The target is a DUF1311 domain-containing protein from Rhodobacterales.

Target sequence: MKGLWAVLLLIVPMPAVAQEWDCTDFAALPQQGINACLAEEYARVDAELNAVYQSVLADAQGAMPDLIRTAQRAWIPFRDAACEAEAEFMRGAPAEAALRLSCLIRLTETRTDELGYLDHGE

Starting nanobody (VHH), numbered sequentially rather than by an antibody scheme: QVQLVESGGGLVQAGGSLRLSCAASGFTSNIADMGWYRQAPGKEREFVAAISIIIDSTYYADSVKGRFTISRDNAKNTVYLQMNSLKPEDTAVYYCAVSKYVFGMRERDVAYWGQGTQVTVSS

Co-folded model of the target and the binder:
């Protein structure tokens, strides 16, 4: 009797082939390229905010960790609402996403700088 | 390092035209808007015109609307300012400027400045 070994093949979805864009020259990019480059920049800027936020929390004492968490939780819905308002100027156009992402990058960089006022690690 | 090089300035009679160019090189990331400021002797710098590359839109100071047109060359990293119906009060040094942000041509948000090109409009 020959035993049939059933090999369970895991279907791993292959990632879609992403188009590589030169993000150092927006002037030469189509709107799709601009949007893709801004999405990458937002991911980088957001990661930096999260790193600074965790560092500030780690250094904070007393009531400060809870106050900092409360402020950040209030800031997130403000960011999203503010950037929806700005993106409305391009509603329904491909550039709507670019305008929203540009706003998200700006507000997130600004928030990162503001958290610097809470860094008393001296 | 970003470099902004202006050209096309000069002397022109009132009612005449000039075309300014700004060539940009050495971008590191994130140029959203390019445009022009000007400074007349003894005055503060003032915004003139800008183009947002990110949303493909132009915007102007009220004092130049209808007379000045900003445009860009997709094949070159260059913006142009076509100045028509020039007046003596348009006499200034014109500076190329760039911002990381859409509609971010407020002076404090300008990331890089050019050296400037002189425009003189005689009576």

All structures and binding outcomes described here were computed, and none was measured.

## Variant 1: N30F

N30F, in CDR1, improved predicted binding. Asn30 had hydrogen-bonded to target Glu41, whereas Phe30 lay against target Phe26, Cys37 and Leu38. Covering these nonpolar residues apparently outweighed the loss of that bond and of one between the binder's Ile54 backbone and target Gln31. This variant became the parent, the design on which further replacements were made.

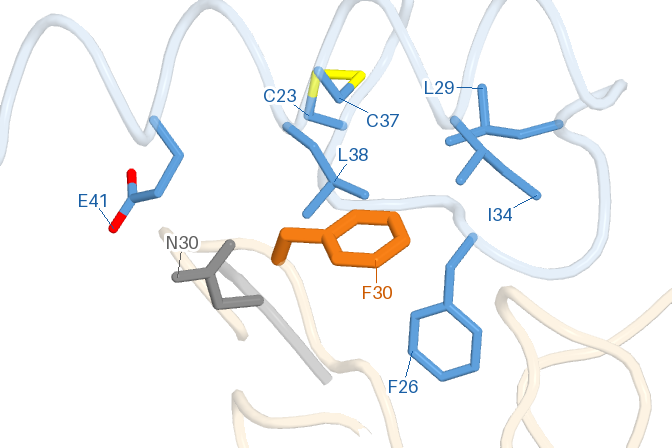
N30F, with the old side chain in gray, the new one in orange and target residues, including Phe26, Cys37, Leu38 and Glu41, in blue. Each close-up shows one of several predicted models, with close polar atoms joined by dashes; the text goes by what most predictions agree on, which may be fewer bonds.

## Variant 2: S29R

With S29R in CDR1, predicted binding was essentially unchanged. Ser29 had only grazed target Cys23, while Arg29 formed a salt bridge with target Glu41. Binder Ile54 regained its bond to target Gln31, and binder Phe103 met target Phe89. The contacts do not explain why these additions brought no benefit. The parent kept Ser29.

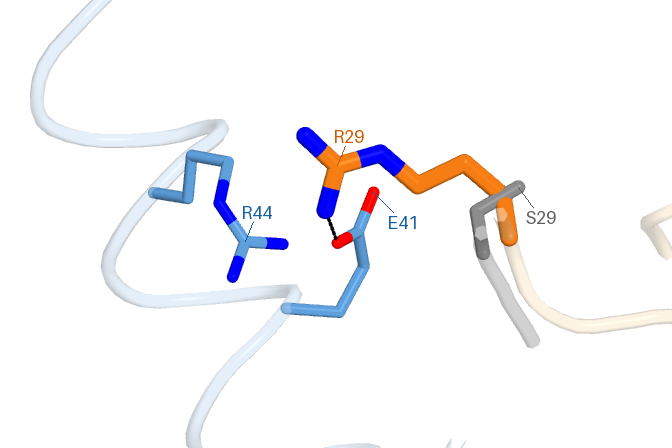
S29R beside target Glu41 and Arg44.

## Variant 3: F27I

F27I, also in CDR1, made little difference to predicted binding. Phe27 had brushed target Thr24, and Ile27 rested on target Phe26 instead. Meanwhile binder Ile54 lost contact with target Ala98, so gain and loss may have cancelled. The replacement was not kept.

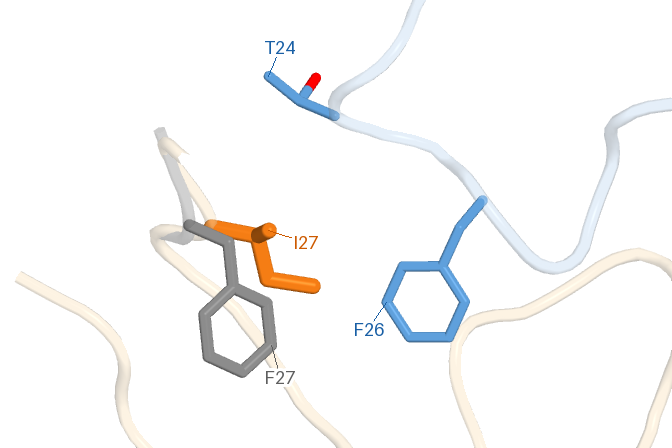
F27I with target Thr24 and Phe26.

## Variant 4: F30I

F30I was computed to be favorable. Ile30 still touched target Cys37 and Leu38 but exchanged target Phe26 for Ile34. The binder's framework residue Asn77 also reached target Asp25 and hydrogen-bonded to the Phe26 backbone. The smaller, branched side chain may have let the surfaces settle closer while keeping the patch hydrophobic. Ile30 was carried forward.

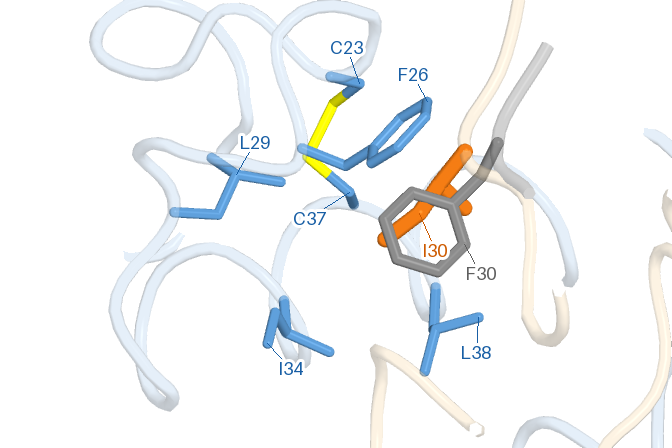
F30I among target Phe26, Ile34, Cys37 and Leu38.

## Variant 5: S29D

Predicted binding was far weaker with S29D. Ser29 had lightly touched target Cys23, Thr24 and Glu41, but Asp29 found no lasting partner. Binder Phe27 came off target Phe26, and binder Ile30 slid from target Ile34 and Cys37 toward Phe26 and Glu41. Repulsion between the new carboxylate and Glu41 plausibly displaced the loop, and the variant was dropped.

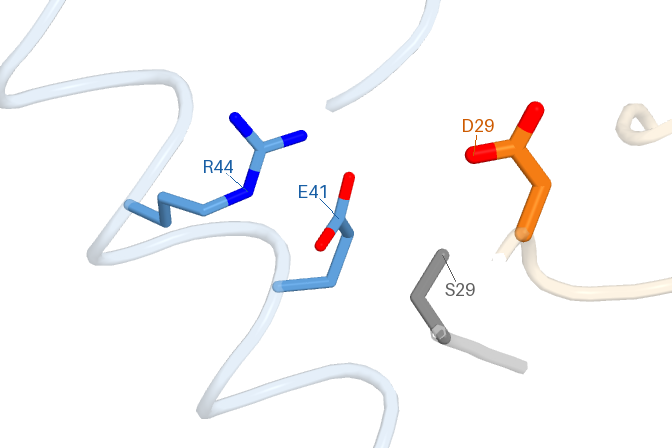
S29D near target Glu41 and Arg44.

## Variant 6: V102Y

V102Y, in CDR3, gave a better predicted binder and became the parent. Like the valine before it, Tyr102 lay on target Leu99 and hydrogen-bonded through its backbone to target Ser102. The partners were the same, so they do not explain the gain, although the larger ring may have covered Leu99 more fully.

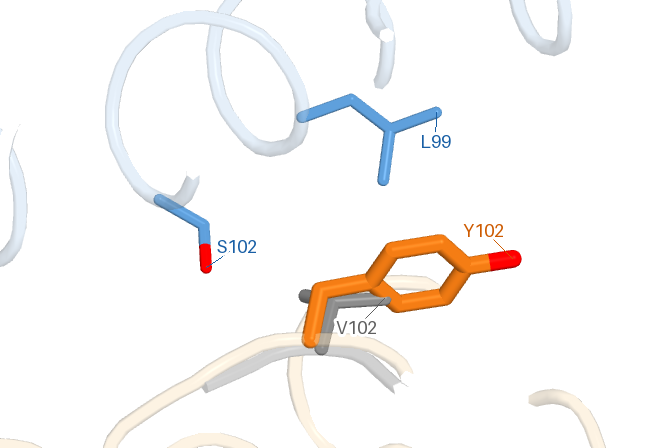
V102Y with target Leu99 and Ser102.

## Variant 7: F27L/M34L/K100R/Y101W

The combination F27L/M34L/K100R/Y101W sharply reduced predicted binding. Binder Phe27 and Met34 had both touched target Phe26. Neither leucine did, and binder Ile31 and Ile53 left that ring too. In CDR3, Arg100 preserved the lysine's salt bridges to target Glu41 and Glu109, while Trp101 stayed on target Ile105 and Arg106 but lost the tyrosine's hydrogen bond to Glu109. Uncovering Phe26 and losing that bond could both have mattered, but no single replacement can be blamed. None was kept.

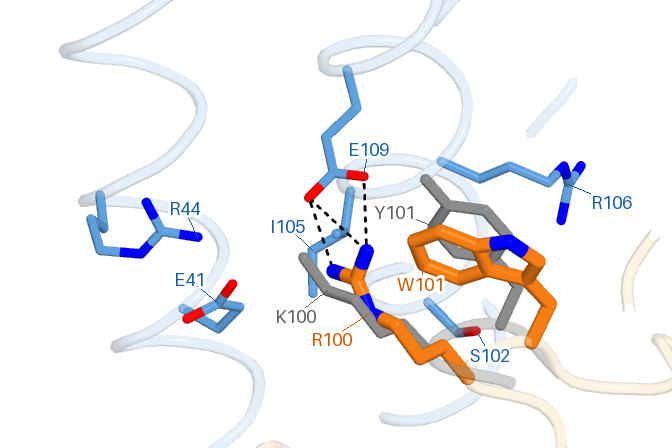
Y101W and K100R with target Glu41, Arg44, Ile105, Arg106 and Glu109.

## Variant 8: F27I

On the parent that now carried Ile30 and Tyr102, F27I was computed to be strongly unfavorable and was discarded. Here Phe27 had rested on target Phe26, and Ile27 only skimmed target Thr24. Binder Ile31 also lost Phe26, and binder Asn77 lost a bond to the Thr24 backbone. Unlike in variant 3, the phenylalanine had a substantial contact to give up, which may explain the different outcome.

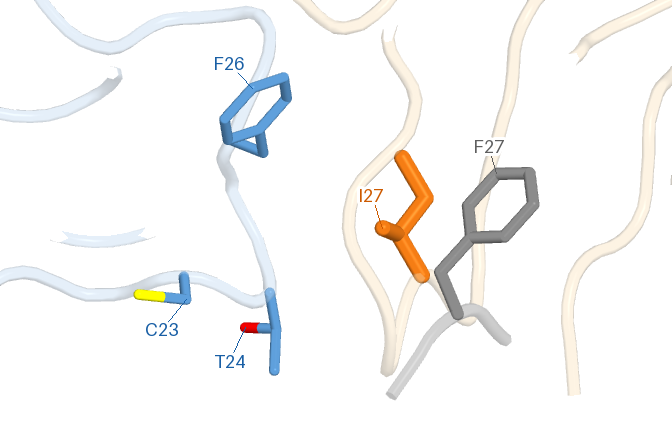
F27I next to target Cys23, Thr24 and Phe26.

## Variant 9: S29N/I54S/K100R/Y102N

S29N/I54S/K100R/Y102N produced a much poorer predicted binder that sat differently on the target. In CDR2, Ile54 had covered target Ile34, Leu38 and Ala98, whereas the small, polar Ser54 hardly reached the surface. Asn29 hydrogen-bonded to the backbone of target Phe26, Ala27 and Leu29. Arg100 lay on Phe26 without the lysine's salt bridges, and Asn102 kept the tyrosine's partners. Losing a hydrophobic anchor at 54 is a plausible cause, though it was not tested alone. The parent stayed.

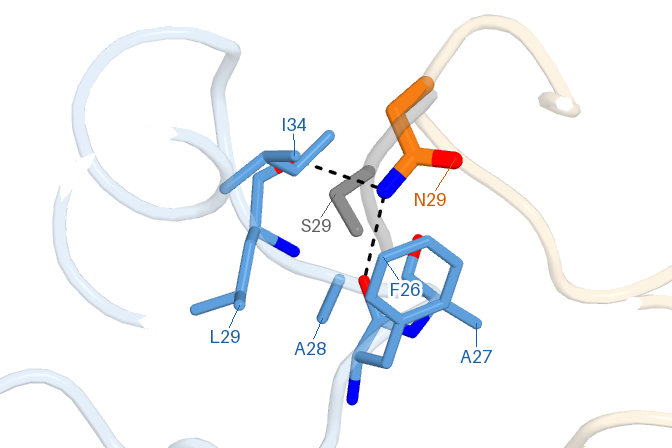
S29N, with the old binder laid onto the new pose, near target Phe26, Ala27, Leu29 and Ile34.

## Variant 10: S29R

Tried on the current parent, S29R again left predicted binding about the same. Where serine had made only glancing contacts, Arg29 formed salt bridges with target Glu41 and Glu109. It also came close to target Arg44, as binder Lys100 ceased to. That like charge, together with the cost of stripping water from charged groups, may have offset the bridges. The parent retained Ser29.

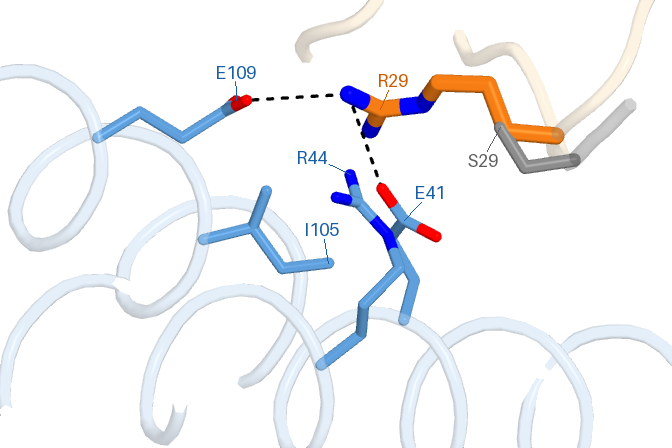
S29R with target Glu41, Arg44, Ile105 and Glu109.

## Variant 11: Y101K

Y101K was expected to hurt binding severely and was not adopted. Tyr101 had lain against target Ile105, Arg106 and Glu109 and hydrogen-bonded to the glutamate. The variant could not be placed reliably on the target, so its contacts are unknown. A flexible, charged lysine probably could not substitute for the broad ring and its hydroxyl.

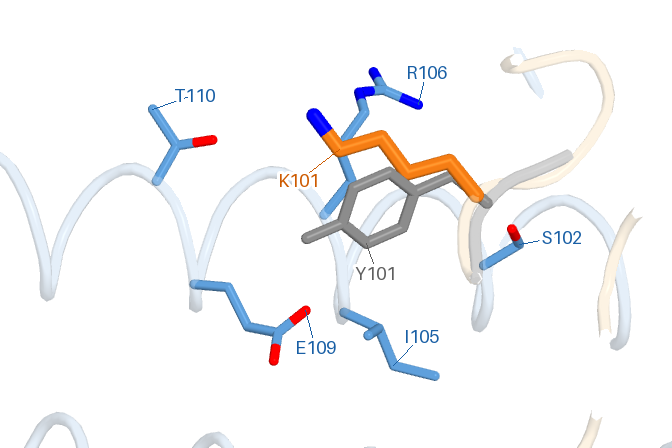
Y101K laid onto the parent's pose, with target Ile105, Arg106 and Glu109.

## Variant 12: Y101L

Y101L also made predicted binding far weaker, and no dependable arrangement of the complex emerged. Leucine is nonpolar but is shorter than tyrosine and cannot hydrogen-bond to target Glu109 through its side chain. Hydrophobicity alone thus seemed insufficient beside target Ile105 and Arg106, and Tyr101 remained.

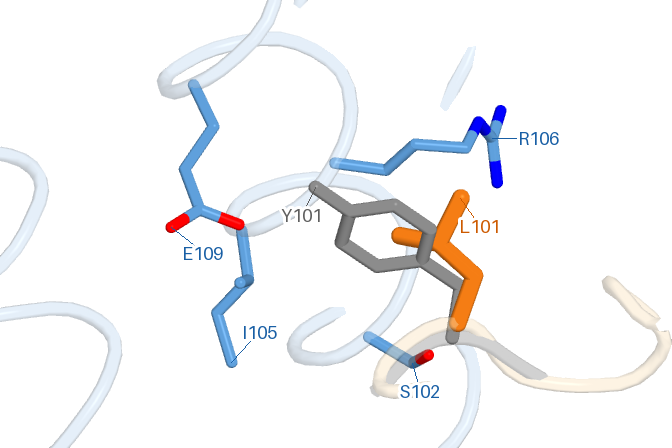
Y101L superimposed on the parent's pose, beside target Ser102, Ile105, Arg106 and Glu109.

## Variant 13: F27Y/M34E/I54M/Y101E

F27Y/M34E/I54M/Y101E was computed to be highly unfavorable, with a placement too uncertain to read contacts from. The replacements altered the binder residues at 27 and 34 that had touched target Phe26, the isoleucine on target Ile34 and Leu38, and the tyrosine bonded to target Glu109. Given the previous two variants, losing Tyr101 might have been enough, but the effects cannot be separated. The set was dropped.

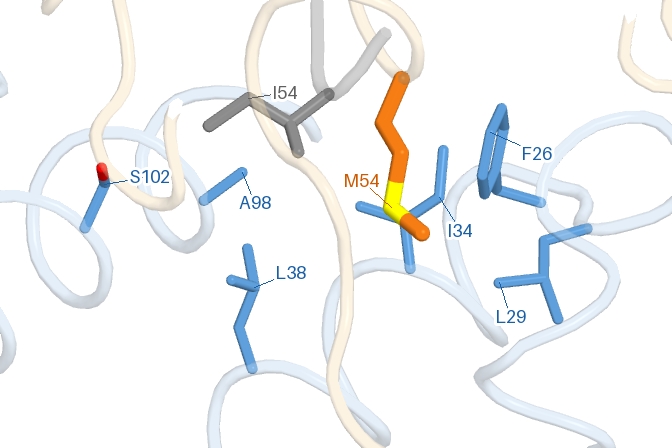
I54M, with the variant laid onto the parent's pose, near target Phe26, Ile34, Leu38 and Ala98.

## Variant 14: F27I/S29R/A32G/F103G

Predicted binding was stronger with F27I/S29R/A32G/F103G, and all four replacements entered the parent. Ile27 kept the phenylalanine's contact with target Phe26 and added Thr24. Arg29 bridged to target Glu41 and Glu109, while binder Lys100 gave up Glu109, and neither sat close to target Arg44. Binder Ile54 gained target Leu99, and framework Arg72 bonded to the target's Phe26 backbone.

Binder positions 32 and 103 had no persistent target contact before or after. Yet on the same parent, F27I alone had been very unfavorable and S29R neutral. The glycines may have let CDR1 and CDR3 adjust around the new side chains, though no variant isolated their role.

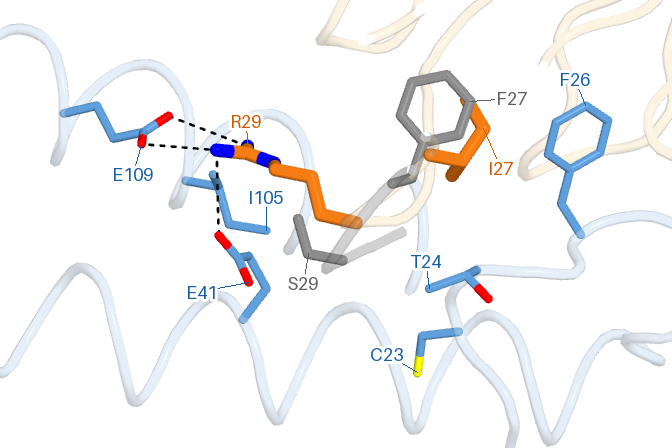
S29R and F27I with target Thr24, Phe26, Glu41 and Glu109.

## Variant 15: I54F

I54F reduced predicted binding. Phe54 held on to target Ile34 and Leu38 and kept the backbone bond to target Gln31, but it traded target Ala98 and Leu99 for Ser102. Binder Arg29 also moved near target Arg44. The ring probably fitted between these helical residues less well than isoleucine, which was retained.

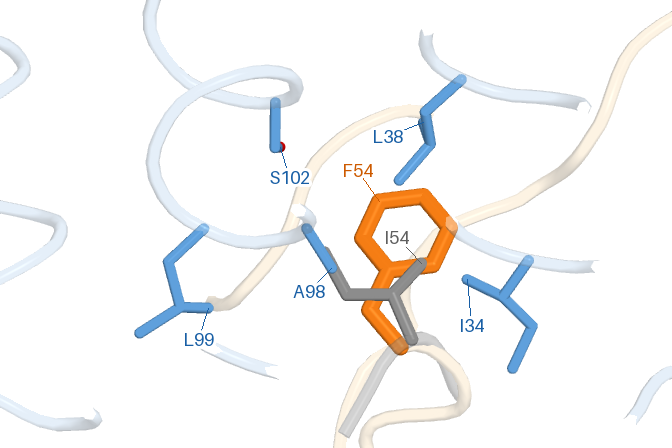
I54F among target Ile34, Leu38, Ala98, Leu99 and Ser102.

## Variant 16: Y101N

Y101N gave a far poorer predicted binder and was set aside. Asn101 touched target Arg106 but lost the tyrosine's contact with target Ile105 and its hydrogen bond to Glu109. Binder Ile54 also slipped off target Leu99. Asparagine can donate hydrogen bonds, but it was presumably too short to span this site.

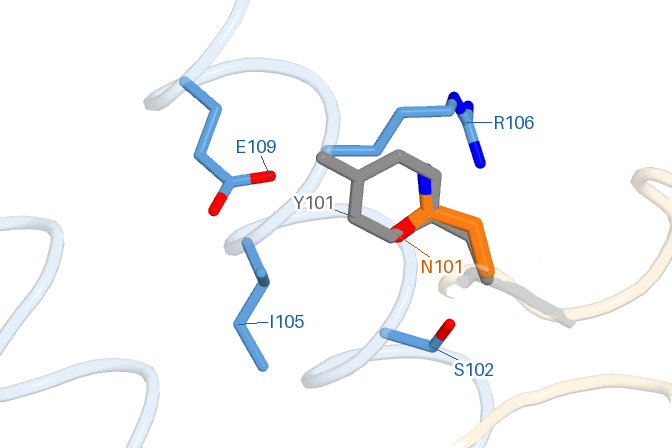
Y101N with target Ile105, Arg106 and Glu109.

## The final design

The best design was variant 14, which differed from the start by F27I/S29R/N30I/A32G/V102Y/F103G. Its predicted binding was far stronger than that of the starting nanobody, and its interface was modelled with confidence.

Final sequence: QVQLVESGGGLVQAGGSLRLSCAASGITRIIGDMGWYRQAPGKEREFVAAISIIIDSTYYADSVKGRFTISRDNAKNTVYLQMNSLKPEDTAVYYCAVSKYYGGMRERDVAYWGQGTQVTVSS

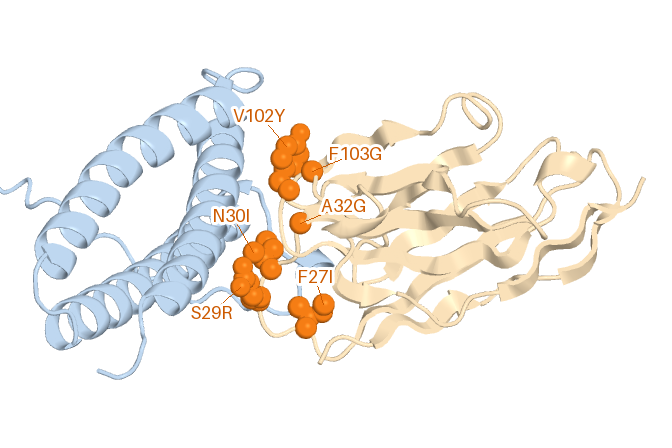
The whole final complex, with the target in pale blue, the binder in pale orange and the side chains that differ from the start as orange spheres.

## What this target wants

The predictions favored compact hydrophobic side chains over target Phe26 and the nearby helical surface. Binder Ile27, Ile31 and Ile53 gathered around Phe26, Ile30 and Ile54 covered target Ile34 and Leu38, and Ile54, Ile55 and Tyr102 met target Leu99. Isoleucine did better than phenylalanine at binder positions 30 and 54, while tyrosine did better than valine at 102. Framework Arg72 and Asn77 added hydrogen bonds to the backbone of the target's Phe26 loop.

At binder position 101 the predictions favored tyrosine, which lay on target Ile105 and Arg106 and hydrogen-bonded to Glu109. Every variant without it fared far worse. Arginine at binder position 29 complemented target Glu41 and Glu109, but like Ile27, it was part of a gain only in the set that included Gly32 and Gly103, so those four are best kept together.

The predictions argued against replacing Tyr101, placing an acidic residue at 29, putting a bulky ring at 54, or making changes that pull CDR1 away from target Phe26. Extra salt bridges alone did not improve predicted binding.